The target is a DUF3889 domain-containing protein from an unclassified Paenibacillus, or possibly one domain of it.

Target sequence: MYTLLDYKYIGKSNVAPGVVQQQFRFWVKKDGAEFPLIVSIRYDPVTEKVFTILMEQENRGTLRIL

Starting nanobody, numbered sequentially: EVQLVESGGGLVQAGGSLRLSCAASGSISLILEMGWYRQAPGKQRVVVASILIGGRTKYSNSVKGRFTISRDNAKNTVYLQMNSLKPEDTAVYYCWLFRILGKDYWGQGTQVTVSS

Folding the sequences together gives this model.
Amino acid sequence: MYTLLDYKYIGKSNVAPGVVQQQFRFWVKKDGAEFPLIVSIRYDPVTEKVFTILMEQENRGTLRIL
Amino acid sequence: EVQLVESGGGLVQAGGSLRLSCAASGSISLILEMGWYRQAPGKQRVVVASILIGGRTKYSNSVKGRFTISRDNAKNTVYLQMNSLKPEDTAVYYCWLFRILGKDYWGQGTQVTVSS
Repeated sequence: MYTLLDYKYIGKSNVAPGVVQQQFRFWVKKDGAEFPLIVSIRYDPVTEKVFTILMEQENRGTLRIL
Repeated sequence: EVQLVESGGGLVQAGGSLRLSCAASGSISLILEMGWYRQAPGKQRVVVASILIGGRTKYSNSVKGRFTISRDNAKNTVYLQMNSLKPEDTAVYYCWLFRILGKDYWGQGTQVTVSS
């Protein structure tokens, strides 16, 4: 189970017509370990329907897909 | 659209207590963080306390041990219990929230004045 410790809003961009991506750096705790995740959320900005959530764990200065 | 309505501000003697409330209405799903900022005359608006999705609380050093943030999910309301008030706490207190889908919202502010 993940616990959210903190976050930083990175930004928002239009990635296709009707699709916005927002990105965050989350600082999380799982099984006693604390580490950052890059979270990218794509959604419809009118309806706020979420299309995808991508989470990438940062490891020694490089991102990796979980 | 989100509306935030603060209440509970006022004039209180040093050492006293106040409880601020902020009722949120409108499109209030997916709130990542809610909280309170304050702005004293001639100063920048600064964070006082906040509560993250999942319940973890954060406090500025100047209010730790004296202020408590809480929320009532059924009423979409966040509270700031302010105890042991000092003249330095005098400010306009602003309710604030951030929705994960891209927008922060601010209340109009409520004045808190602490007299000695």

All structures and binding outcomes described here were computed, and none was measured.

The first design introduced L32I/F98A into the starting nanobody, the initial reference. Leu32 in CDR1 had packed against the target's Tyr7 and Phe24, and Phe98 in CDR3 against its Tyr9 and Phe24. Predicted affinity stood about level with that of the reference, which was kept. Ile32 met the target's Leu4, Tyr7 and Phe26, while Ala98 only grazed Tyr7, so new packing may have offset the lost ring.

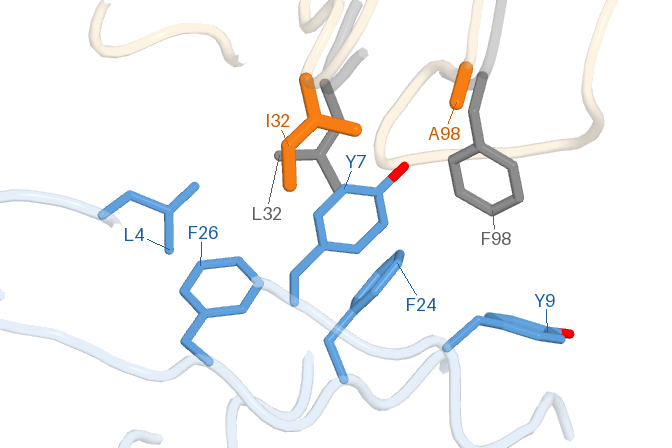
L32I/F98A near target residues Leu4, Tyr7, Tyr9, Phe24 and Phe26, with old side chains gray, new ones orange and the target's blue. Throughout, dashed lines are the polar contacts of just the one model drawn; the text follows the consensus of the predictions, so the two can differ.

G102T altered a CDR3 glycine whose backbone hydrogen-bonded to the target's Gln22. The predicted effect on binding was positive, and this design became the reference. Thr102 kept the bond, and the binder's Leu101 gained a backbone bond to Gln22, while its Ile100 lost one, along with contact with the target's Ile41. Replacing flexible glycine may have settled the loop.

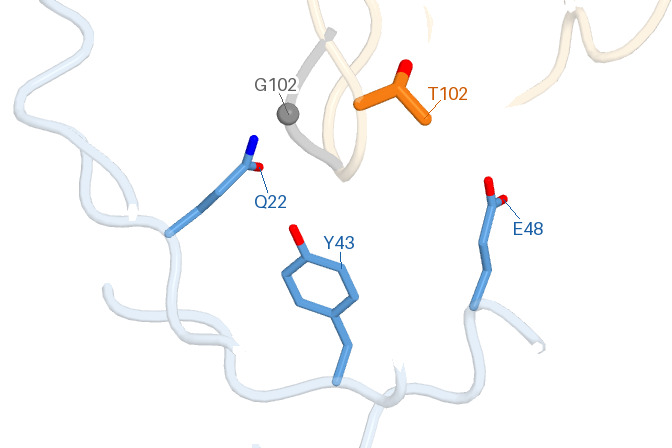
G102T beside target residues Gln22, Tyr43 and Glu48.

R99T/T102A changed CDR3 at Arg99, which formed a salt bridge with the target's Glu48, and at Thr102, bonded to its Gln22. Grafting the pair onto the reference improved its modelled grip, and both mutations were carried forward. Thr99 only brushed the target's Phe24, but Ala102 packed against its Tyr9 and Gln22, and the binder's Ile100 moved from Phe24 back to Ile41. The loop may have seated better, though neither mutation was tested alone.

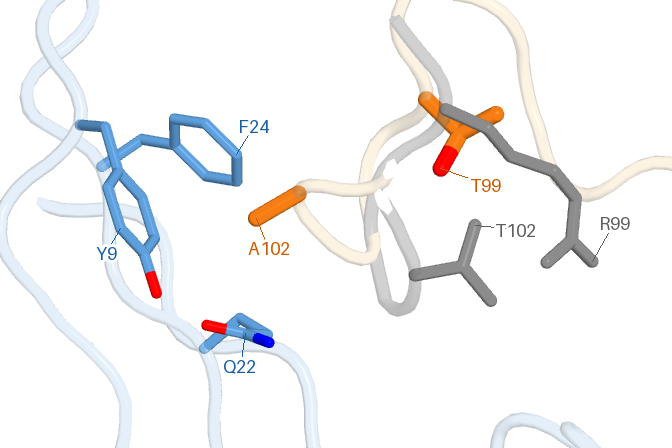
R99T/T102A near target residues Tyr9, Gln22 and Phe24, with the old binder superimposed on the new pose.

In L32M/K103R, the binder's Leu32 had rested on the target's Phe24 and Phe26, and Lys103 in CDR3 had paired with its Glu48. Computed affinity fell far below that of the reference. Met32 touched the target's Tyr7 and Phe26, Arg103 kept the salt bridge, and the binder's Ala102 lost its packing on Gln22. These modest changes did not explain so large a drop.

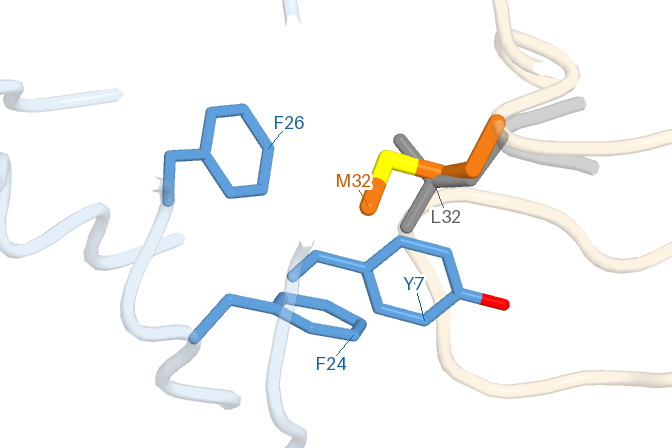
L32M among target residues Tyr7, Phe24 and Phe26.

R56S/K103P replaced Arg56 in CDR2, which lay against the target's Leu5 and hydrogen-bonded to its backbone, and Lys103, the partner of its Glu48. The predicted effect was strongly negative. No reliable bound structure emerged. Proline removes the charge and restricts the backbone, either of which could have unsettled CDR3, but the serine's share was unknown.

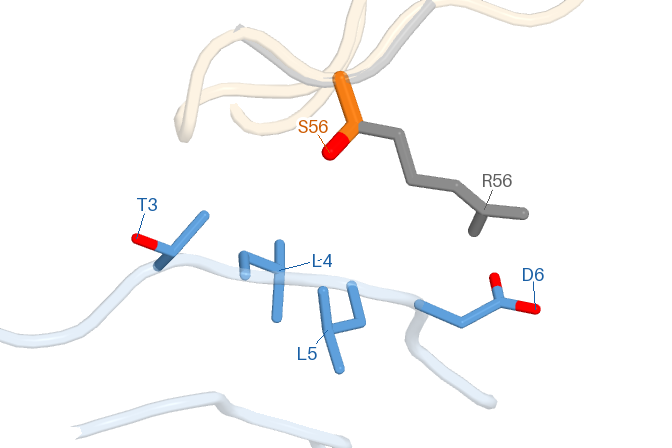
R56S superimposed on the earlier pose, near target residues Thr3, Leu4, Leu5 and Asp6.

R56N alone replaced the same arginine beside the target's Leu5. It left the modelled grip essentially unchanged and was not adopted. Asn56 preserved the hydrogen bond to the Leu5 backbone without the packing, suggesting that arginine's length and charge were dispensable here.

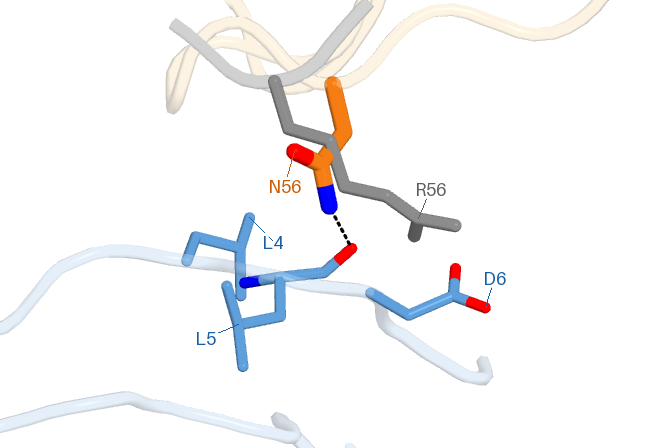
R56N beside target residues Leu4, Leu5 and Asp6.

L101G/K103P changed two CDR3 residues. Leu101 had packed on the target's Tyr43 and Glu48 and bonded through its backbone to Gln22, while Lys103 paired with Glu48. Predicted affinity stood far below that of the reference. The binder could not be placed with confidence, plausibly because it had lost a hydrophobic side chain and a salt bridge while its loop geometry was altered.

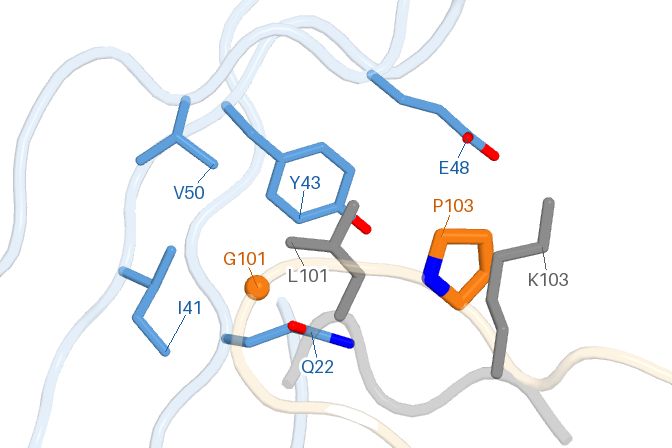
L101G/K103P near target residues Gln22, Ile41, Tyr43, Glu48 and Val50.

L52T/R56S shortened two CDR2 residues: Leu52, which lay on the target's Leu5 and Tyr7, and Arg56, bonded to the Leu5 backbone. The computed effect on binding was negative. Ser56 retained the hydrogen bond, but Thr52 made only glancing contact with the target's Leu4 and Leu5. Since shortening residue 56 to asparagine had been tolerated, lost hydrophobic packing at 52 was the likelier cause.

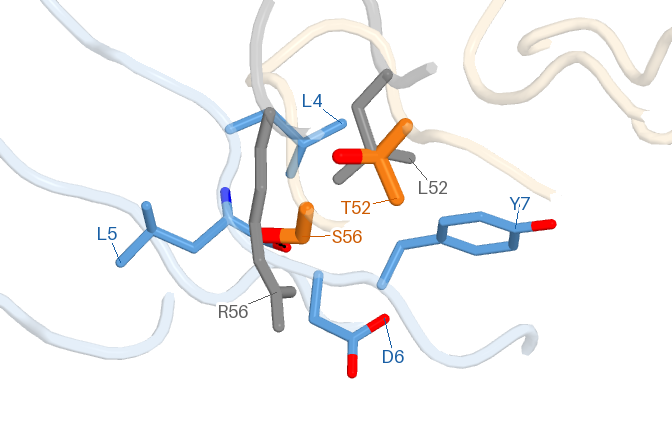
L52T/R56S beside target residues Leu4, Leu5, Asp6 and Tyr7.

L52I/I100M exchanged Leu52, resting on the target's Leu5 and Tyr7, and Ile100 in CDR3, resting on its Ile41. Grafting these mutations onto the reference tightened its predicted hold, and the design became the new reference. Ile52 packed against the target's Leu4, Asp6 and Tyr7, and Met100 reached Phe26 as well as Ile41, although the binder's Arg56 lost its bond to Leu5. Both probably fitted the nonpolar surface more fully, but their contributions were not separated.

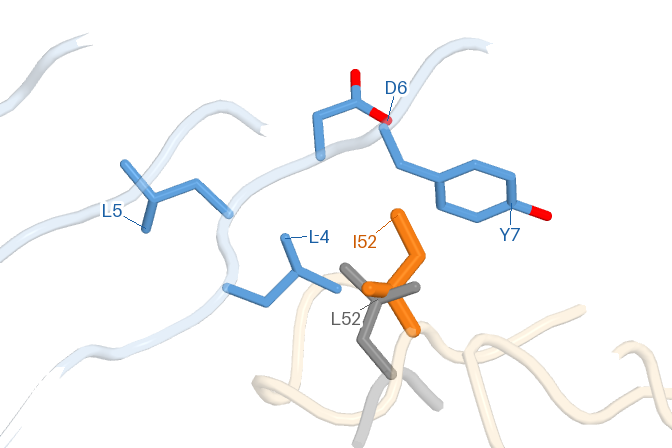
L52I beside target residues Leu4, Leu5, Asp6 and Tyr7.

In L32M/L101D, the binder's Leu32 had sat among the target's Tyr7, Phe24 and Phe26, and its Leu101 against Tyr43 and Glu48, with a backbone bond to Gln22. Modelled affinity dropped far below that of the reference. No dependable pose was found. Aspartate would put a negative charge beside the target's Glu48, a plausible source of repulsion, though Met32 had also appeared in an earlier unfavorable pair.

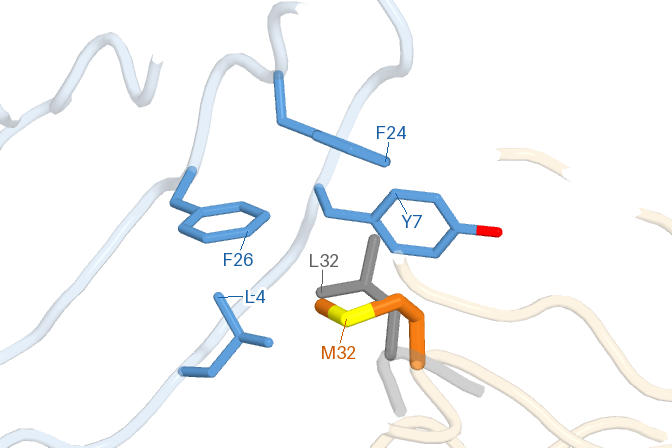
L32M with target residues Leu4, Tyr7, Phe24 and Phe26.

M100I/A102G restored two starting residues in CDR3, where Met100 had touched the target's Phe26 and Ile41, and Ala102 its Tyr9 and Gln22. The predicted effect was markedly negative. Ile100 kept Ile41 but no longer reached Phe26, and Gly102 merely skimmed Gln22 and Phe24. Thinner packing at both positions probably accounted for the loss.

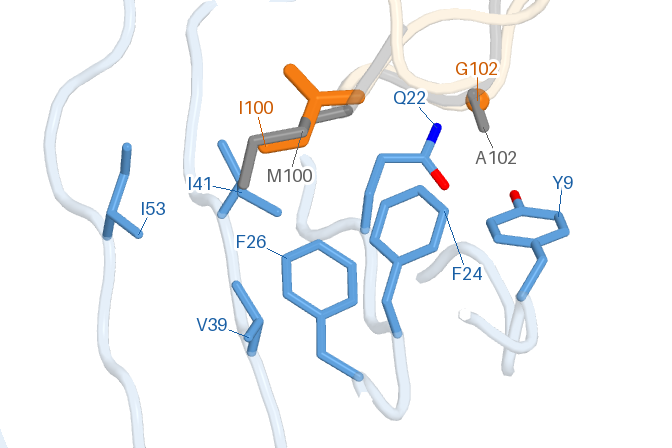
M100I/A102G near target residues Tyr9, Gln22, Phe24, Phe26 and Ile41.

L101R/A102T enlarged the binder's Leu101, which lay against the target's Tyr43 and Glu48, and Ala102, against its Tyr9 and Gln22. The pair greatly loosened the computed grip. Yet Arg101 kept leucine's contacts and added a hydrogen bond to the Glu48 backbone, while Thr102 added one to Gln22 and touched Phe24. The binder's Phe98 lost contact with Phe24, but the contacts gave no clear explanation. Partly burying a charge may have been costly.

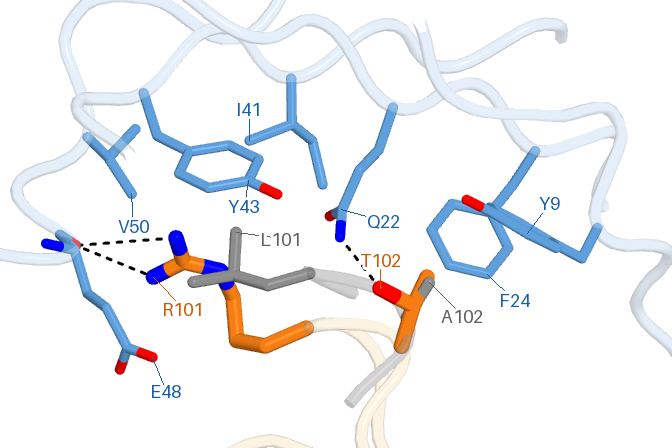
L101R/A102T near target residues Tyr9, Gln22, Phe24, Tyr43 and Glu48.

M100P alone replaced the methionine lying on the target's Phe26 and Ile41. Predicted affinity stood far below that of the reference. Pro100 made only faint contact with the target's Gln22, Phe24 and Ile41, and the binder's Ile52 lost touch with Leu4. The short, rigid ring probably could not fill methionine's place and may have distorted the loop.

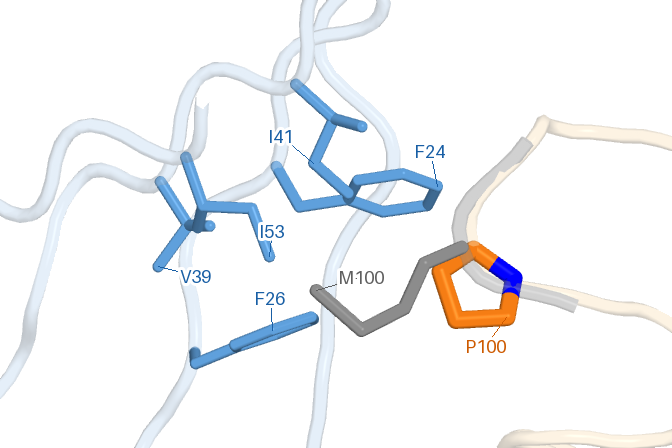
M100P near target residues Phe24, Phe26, Val39 and Ile41.

S29Y/A102G changed Ser29 in CDR1, which had no persistent contact with the target, and Ala102, packed on the target's Tyr9 and Gln22. The modelled effect on binding was negative. Tyr29 scarcely reached the target's Glu48, and Gly102 again only skimmed Gln22 and Phe24. Losing alanine's methyl group was the likelier cause, in keeping with the earlier gain on replacing this glycine.

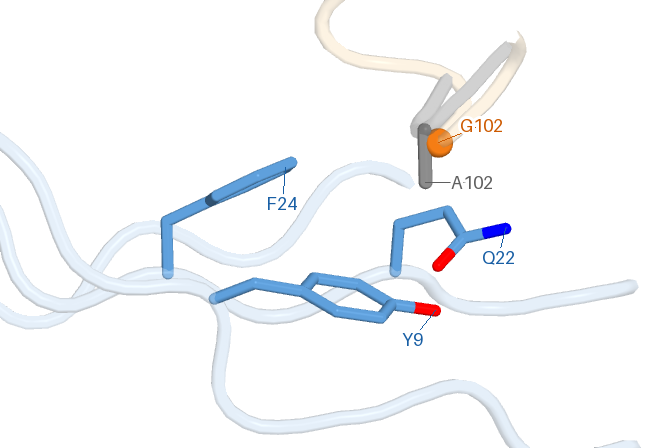
A102G beside target residues Tyr9, Gln22 and Phe24.

G54I/R56I altered CDR2 at Gly54, which grazed the target's Thr3 and Leu4, and Arg56, by now in a salt bridge with its Asp6. Grafting the pair onto the reference sharply weakened its predicted hold. The binder shifted, with Ile54 meeting the target's Met55, and Ile56 its Tyr2, Thr3, Leu4 and Val28. The binder's Leu32 left Tyr7 and Phe26 for Ile41. The new hydrophobic contacts apparently did not repay the loss of the earlier fit.

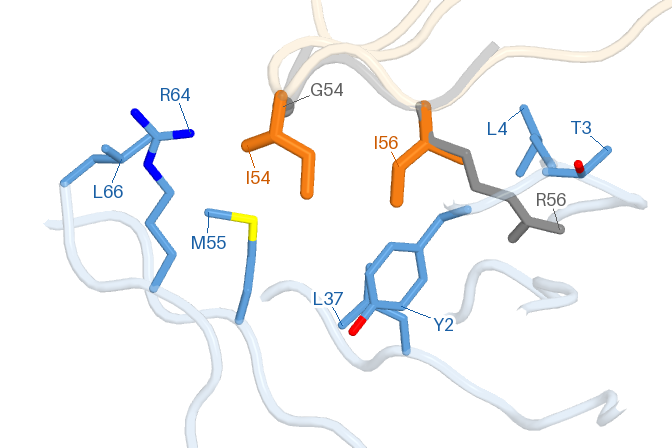
G54I/R56I near target residues Tyr2, Thr3, Leu4 and Met55, with the old binder superimposed on the new pose.

L32S/E33R changed CDR1 at Leu32, packed among the target's Tyr7, Phe24 and Phe26, and Glu33, which lay against Tyr7 and hydrogen-bonded to it. Computed affinity fell far below that of the reference. No trustworthy binding mode remained. Serine probably could not cover the aromatic patch, and the charge reversal may have disrupted the bond to Tyr7.

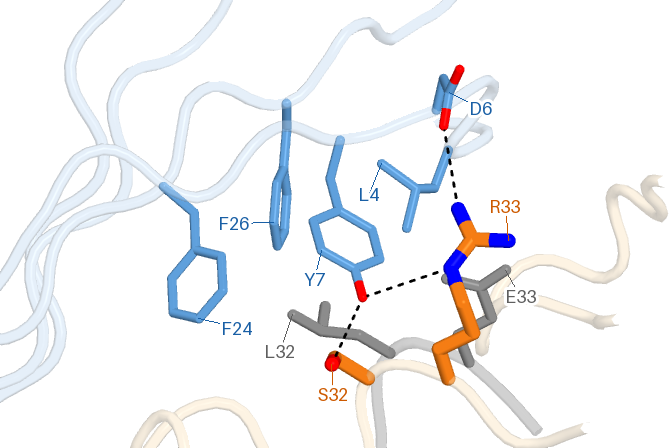
L32S/E33R near target residues Leu4, Asp6, Tyr7, Phe24 and Phe26.

The best design overall was therefore the reference established by L52I/I100M, carrying L52I/R99T/I100M/G102A relative to the start. It was predicted to bind far better than the starting nanobody, and its interface was modelled with confidence.

Final sequence: EVQLVESGGGLVQAGGSLRLSCAASGSISLILEMGWYRQAPGKQRVVVASIIIGGRTKYSNSVKGRFTISRDNAKNTVYLQMNSLKPEDTAVYYCWLFTMLAKDYWGQGTQVTVSS

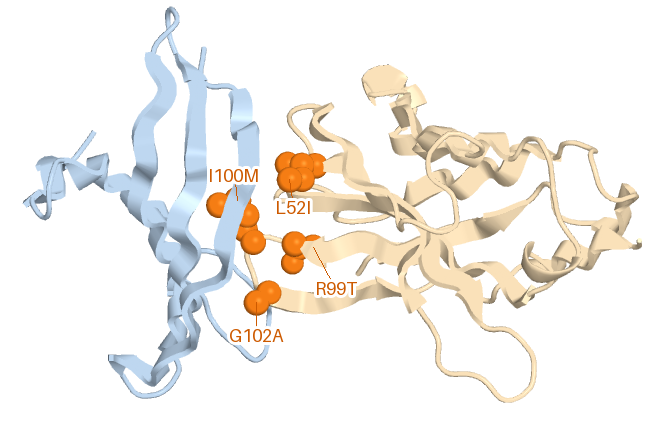
The final complex, with the target pale blue, the binder pale orange and side chains that differ from the start as orange spheres.

The predictions favored a binder that covered this target's exposed strands with closely fitting nonpolar side chains. Binder Leu32 and Phe98 shared the aromatic patch of the target's Tyr7, Phe24 and Phe26, although isoleucine and alanine were tolerated together at those positions. Binder Ile52 lay over Leu4 and Tyr7, and the long, flexible Met100 spanned Phe26 and Ile41. The preferred CDR3 continued with leucine at 101 against the target's Tyr43 and a small alanine at 102 against its Tyr9 and Gln22.

The favored polar contacts ran from binder Glu33 to target Tyr7, from the Leu101 backbone to Gln22, and from Lys103 to Glu48. Binder position 56 accepted asparagine as well as arginine, and position 99 did not need its charge.

The predictions argued against proline at binder position 100 and glycine at 102. On the weaker evidence of paired mutations, they also disfavored methionine or serine at 32, arginine at 33, threonine at 52, isoleucines at 54 and 56, glycine or a charge at 101, and proline or arginine at 103. Added hydrogen bonds or hydrophobic contacts did not by themselves ensure better predicted binding.